# A nanobody on the helical face of a DksA/TraR protein

The binder covers a surface formed by two helices and an adjoining loop of the target, a zinc finger DksA/TraR C4-type domain-containing protein from Gammaproteobacteria. Nothing here was measured: all structures and binding effects are computational predictions.

Target sequence: MPAEAELTSAEIKELFDLLLSKREMLESQLSESRDALKPVALDQTLQGRVSRMDAIQQQGVAVSAHKHTSTTLQKVASALKRFETQEFGYCRKCEEPIGYGRLKAQPESALCLSCQSSLDNQ

Starting binder, a 117-residue nanobody (VHH): EVQLVESGGGLVQPGGSLTLSCAASGFGFSFYTMAWYRQAPGKKRELVAYILLNDLELYMKSVKGRFTISRDNAKNSVYLQMNSLRAEDTAVYYCAASSRRRPEEYWGQGTLVTVSS

Numbering runs sequentially along each chain and follows no antibody scheme. Each candidate is made from and compared with the reference, the best design so far.

## CDR2 at the edges of the site

Does L56F strengthen the binder's hold on the target? No, predicted binding gets far weaker. In CDR2, Leu56 rests against Ser9, Ile12 and Lys13 of a target helix. With phenylalanine, the binder cannot be placed reliably, so there are no new contacts to inspect. The rigid ring may be too bulky here.

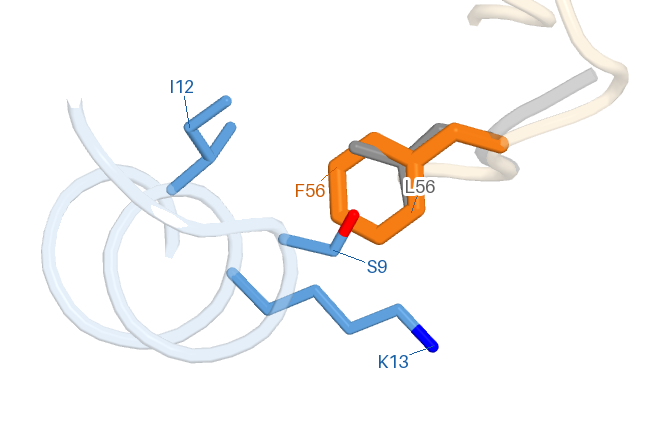
L56F beside target Ser9, Ile12 and Lys13, with the old side chain gray, the new one orange and target residues blue. Throughout, dashed lines are the polar contacts of just the one model drawn; the discussion ignores those that don't recur across predictions.

Is binding increased, decreased or unchanged by L52Y? Increased, in the prediction. Binder Leu52 lies against target Gln86. Tyrosine keeps that contact, reaches target Phe83 and hydrogen-bonds to its backbone. The longer, polar-tipped side chain apparently outweighs losses nearby, including binder Leu53's packing and backbone hydrogen bond with Gln86. This candidate becomes the reference.

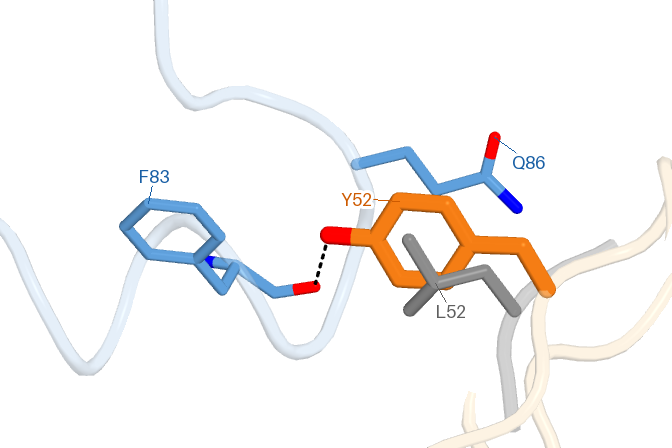
L52Y with target Phe83 and Gln86.

## CDR3 beside target Glu84 and Thr85

Is the R102E/E105P variant a stronger binder? Yes, it is predicted to be far stronger. Binder position 102 has no lasting target contact with either side chain. Binder Glu105 puts a negative charge near target Glu84, whereas neutral proline only grazes it. Binder Thr33 also regains packing on Glu84, and Ser98 shifts its hydrogen bond from that residue's backbone to its side chain. Relief of repulsion is a plausible cause, though neither change is tested alone. Both are carried forward.

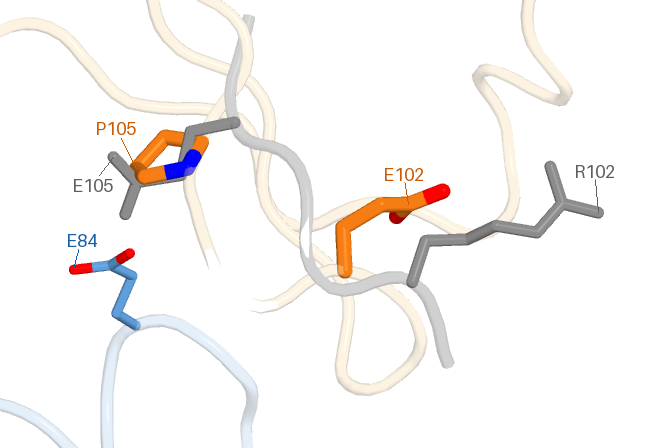
R102E/E105P with target Glu84.

Does S98N tighten the hold on the target? No, modelled binding gets weaker. Binder Ser98 sits against target Glu84 and hydrogen-bonds to it. Asparagine keeps only the packing, while binder Tyr37 gains a bond to Glu84. The larger amide may fit poorly in the space serine occupies.

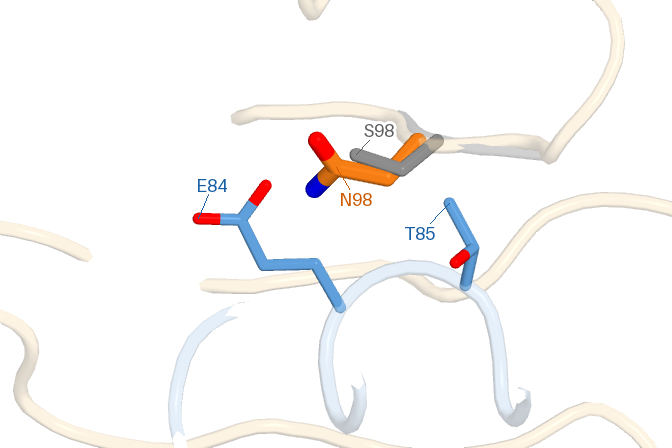
S98N with target Glu84 and Thr85.

Does S99H leave binding increased, decreased or unchanged? Essentially unchanged, as computed. Serine and histidine at this binder position both just brush target Thr85, so the added ring seems to find little to engage.

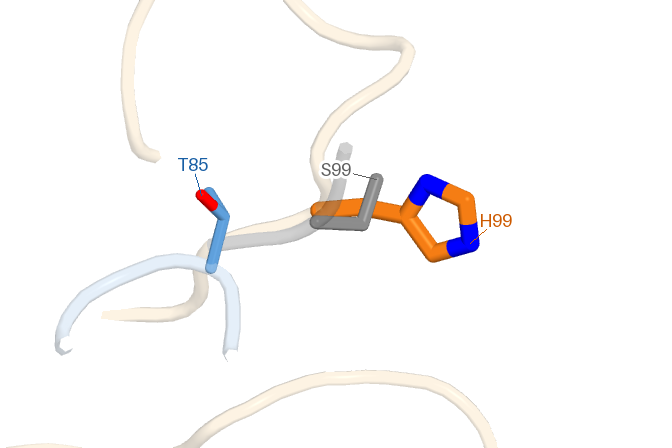
S99H with target Thr85.

## CDR2 across target Phe16, Phe83 and Gln86

Is the Y50H/P105I variant a stronger binder? No, it is expected to be far weaker. Binder Tyr50 lies against target Phe16, Phe83 and Glu84, and the smaller, more polar histidine loses Phe16. Binder Tyr52 also loses its packing on Phe83, and Thr33 its hold on Glu84, although other hydrogen bonds to Glu84 appear. Isoleucine at binder position 105 grazes Glu84 as proline does. Disrupted aromatic packing is the likelier explanation, but the two changes are not separated.

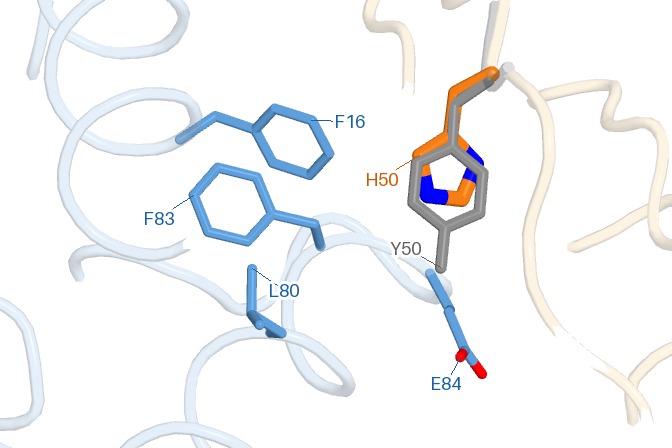
Y50H with target Phe16, Leu80, Phe83 and Glu84.

Does Y52M/S98A strengthen the binder's grip? No, predicted binding gets weaker. Methionine retains Tyr52's packing on target Phe83 and Gln86, and alanine retains Ser98's on target Glu84. Each change removes a hydroxyl, however, and with it a hydrogen bond, to the Phe83 backbone and to Glu84 respectively. This candidate alone cannot show which loss matters.

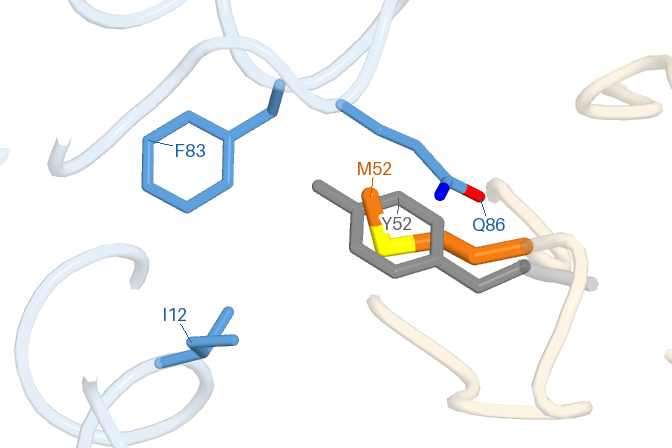
Y52M with target Ile12, Phe83 and Gln86.

Is binding increased, decreased or unchanged with L53P? Increased, according to the prediction. In the reference, binder Leu53 hardly reaches target Gln86, while proline settles against it. Proline also restricts the backbone, which may steady CDR2 in a useful shape. The change joins L52Y and R102E/E105P in the reference.

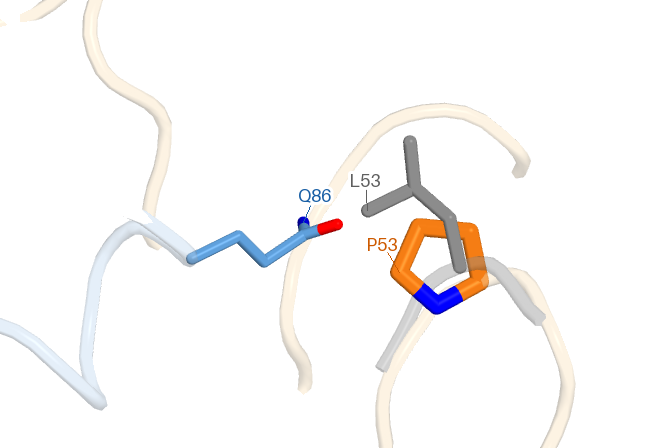
L53P with target Gln86.

Is the Y59N variant a stronger binder? No, it is computed to be weaker. Binder Tyr59 and its replacement both make only glancing contact with target Phe16, Asp17 and Leu20. The contacts do not explain the loss, though the ring may help support the binder's own structure.

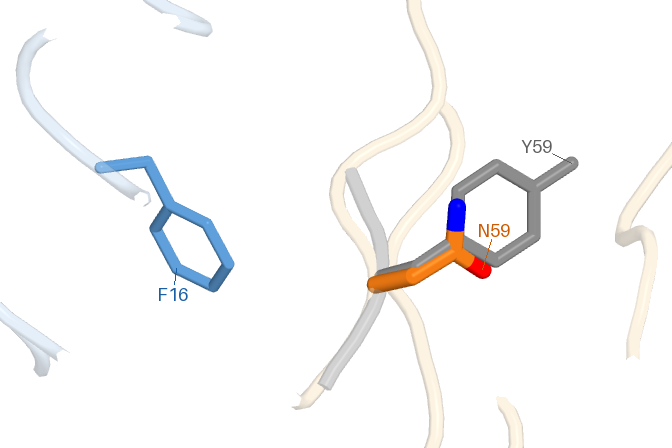
Y59N with target Phe16.

Does L58N strengthen how the binder holds the target? No, predicted binding gets far weaker. Binder Leu58 nestles against target Lys13, Phe16 and Phe83, whereas the asparagine candidate has no dependable bound arrangement. A polar amide probably suits this oily patch badly, since it would give up water without finding good hydrogen-bond partners.

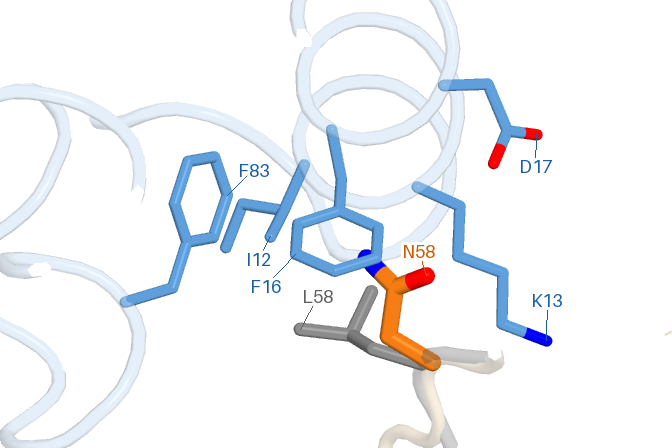
L58N laid onto the reference's pose, with target Ile12, Lys13, Phe16, Asp17 and Phe83.

Does L58I increase binding, decrease it or leave it unchanged? It decreases modelled binding. Where leucine meets target Lys13, Phe16 and Phe83, isoleucine keeps only Phe16. Binder Met60 gains contact with Phe16, but Tyr50 loses it, and binder Arg100 loses its salt bridge to target Glu87. Isoleucine is similarly hydrophobic but branches nearer the backbone, which suggests that shape matters here too.

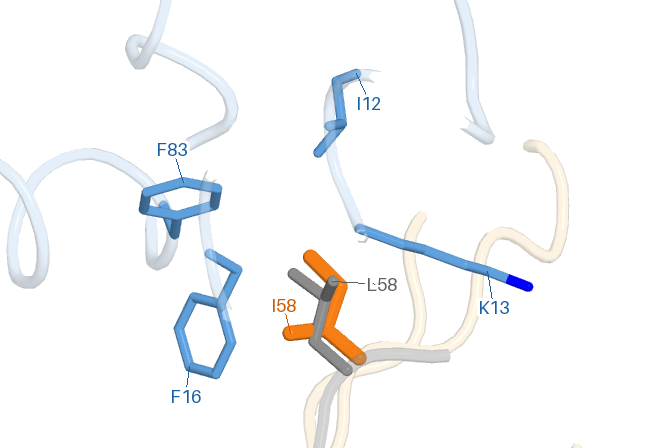
L58I with target Ile12, Lys13, Phe16 and Phe83.

## CDR1 and CDR3 around target Thr85 and Gln86

Is the F31S/S98A variant a stronger binder? No, it is predicted to bind about as well. Binder position 31 only skims target Gln86 with either side chain. Binder Ala98 stays against target Glu84 without serine's hydrogen bond, and binder Tyr37 gains one to that glutamate. Unless the changes offset each other, the Ser98 bond is dispensable, which points to bulk as the trouble with asparagine there.

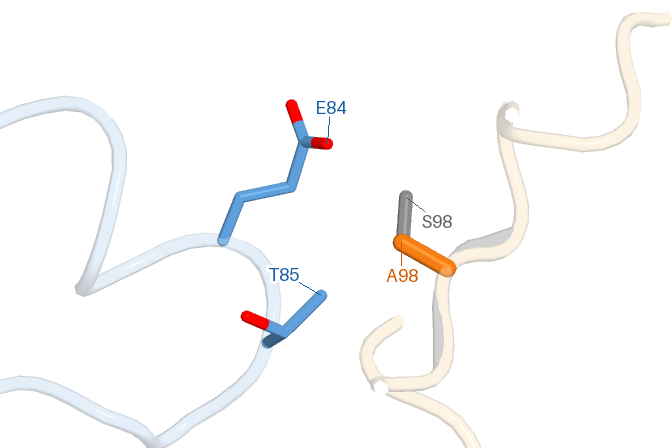
S98A with target Glu84 and Thr85.

Does F31E/S99M strengthen the hold on the target? No, computed binding stays roughly where it was. Before and after, binder positions 31 and 99 merely brush target Gln86 and Thr85 respectively, which may explain their tolerance. The salt bridge from binder Arg100 to target Glu87 disappears without an evident net cost.

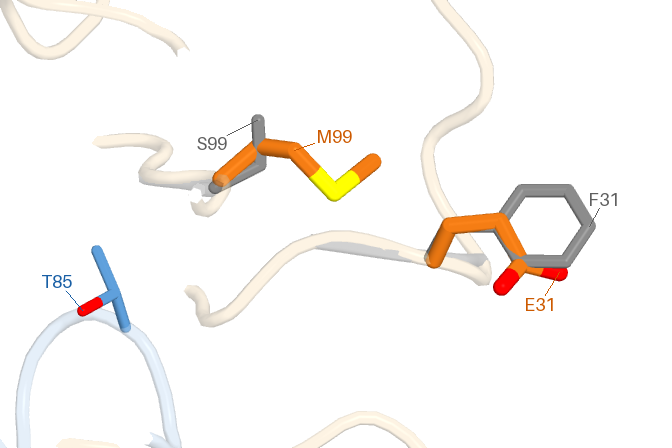
F31E/S99M with target Thr85.

Is binding increased, decreased or unchanged by Y32H? About unchanged, in the prediction. Binder Tyr32 has only marginal contact with target Gln86, as does histidine, so there seems little to gain or lose.

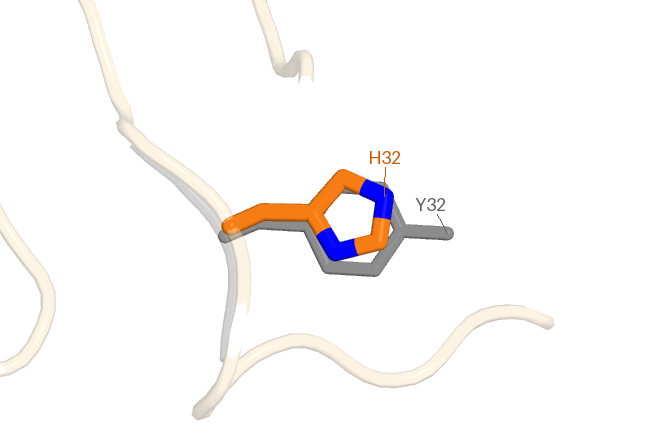
Y32H, with no target residue close enough to be drawn.

## Facing target Lys13 and Gln86

Is the L56T variant a stronger binder? No, it is expected to bind about as well. Threonine gives up binder Leu56's contact with target Ile12, stays against Ser9 and Lys13, and adds a hydrogen bond to Ser9. The exchange appears even. Taken with L56F, it suggests that this position accepts a small polar group more readily than a large ring.

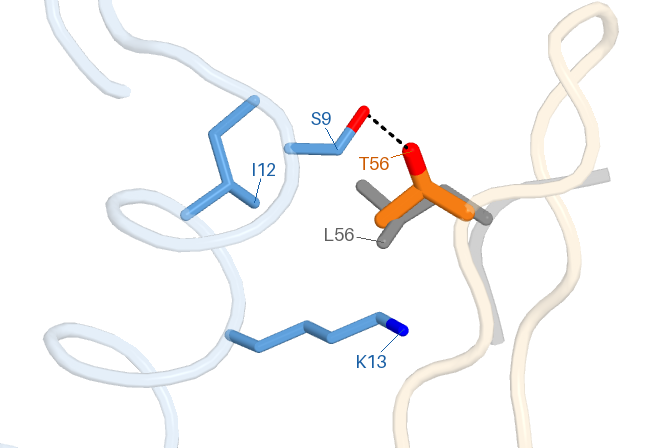
L56T with target Ser9, Ile12 and Lys13.

Does Y52M on its own tighten the binder's grip? No, predicted binding gets far weaker. Methionine still lies against target Phe83 but loses tyrosine's hydrogen bond to that backbone and its packing on target Gln86. A new bond from binder Tyr37 to target Glu84 does not compensate. Tyrosine's advantage over both leucine and methionine probably comes from combining a broad ring with a well-placed hydroxyl. The drop exceeds that of Y52M/S98A, but the reference now contains Pro53, so the comparisons differ.

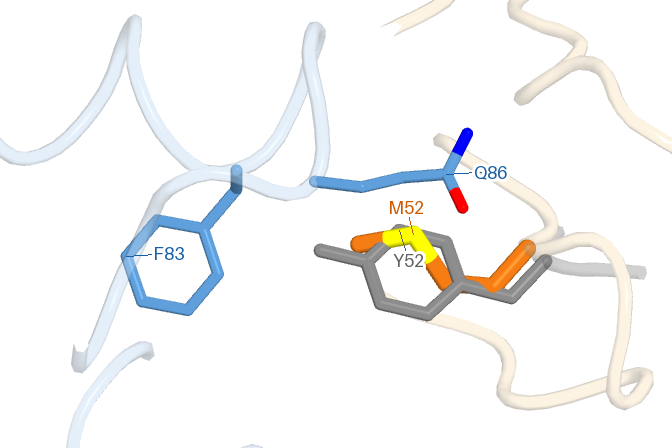
Y52M with target Phe83 and Gln86.

Does T33N leave binding increased, decreased or unchanged? Decreased, as modelled. Both side chains at this CDR1 position hydrogen-bond to target Gln86 and the Glu84 backbone. Asparagine, however, leans on Gln86 instead of Glu84, and binder Pro53 loses its packing on Gln86. Threonine's compact shape may let it make the same bonds without displacing that neighbor.

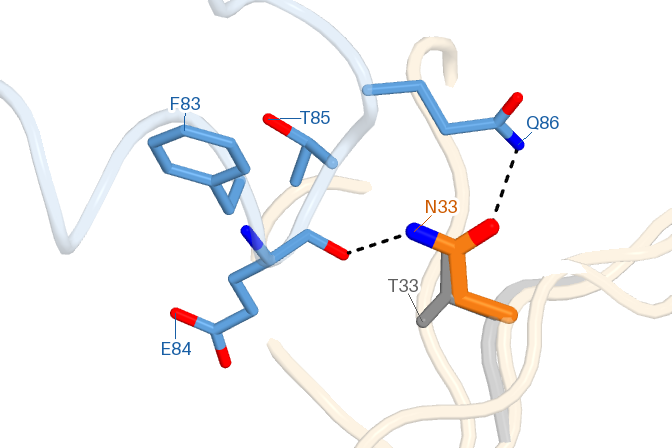
T33N with target Phe83, Glu84, Thr85 and Gln86.

Is the E57W variant a stronger binder? No, it is predicted to be weaker. Binder Glu57 scarcely meets target Lys13. Tryptophan presses against it, but binder Tyr50 loses contact with target Phe16. The bulky ring may shift the binder off the aromatic patch, and removing a negative charge near a lysine could also contribute.

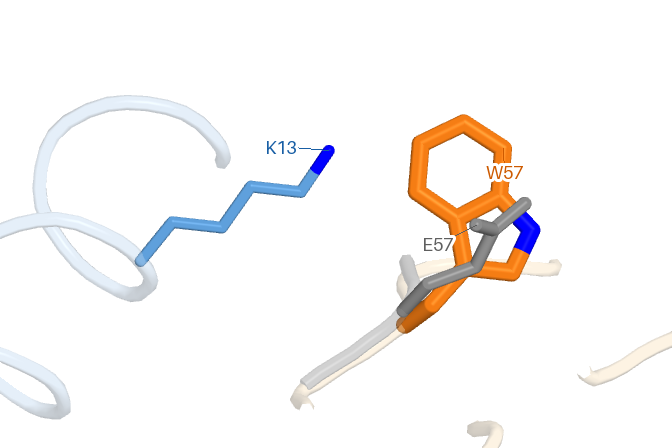
E57W with target Lys13.

## The whole interface

The best design carries L52Y/L53P/R102E/E105P. It is predicted to bind far better than the starting nanobody, and its interface is modelled with confidence.

Final sequence: EVQLVESGGGLVQPGGSLTLSCAASGFGFSFYTMAWYRQAPGKKRELVAYIYPNDLELYMKSVKGRFTISRDNAKNSVYLQMNSLRAEDTAVYYCAASSRREPEPYWGQGTLVTVSS

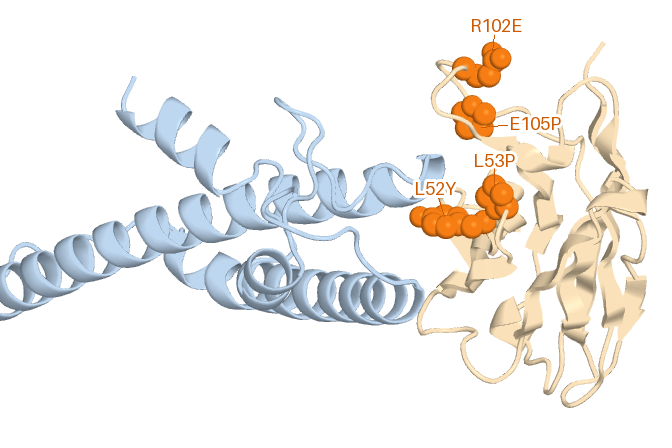
The final complex, with the target pale blue, the binder pale orange and the side chains changed by L52Y/L53P/R102E/E105P as orange spheres.

The predictions favor a binder that covers target Phe16 and Phe83 with well-fitted hydrophobic side chains: leucine at 58 and, on less direct evidence, tyrosine at 50. They favor tyrosine at binder position 52 to bond with the Phe83 backbone, with compact Pro53 and Thr33 around target Gln86. Near target Glu84, they point to a small residue at binder position 98 and probably an uncharged one at 105. Binder Lys61, Lys64 and Arg100 form modelled salt bridges with target Glu24, Asp17 and Glu87 respectively, though no candidate changes them.

Binder positions 31, 32 and 99 appear tolerant, and 56 accepts leucine or threonine. The predictions disfavor large rings at 56 or 57, a polar or differently branched residue at 58, methionine at 52, and asparagine at 33, 59 or 98. A negative charge beside target Glu84 is probably also best avoided.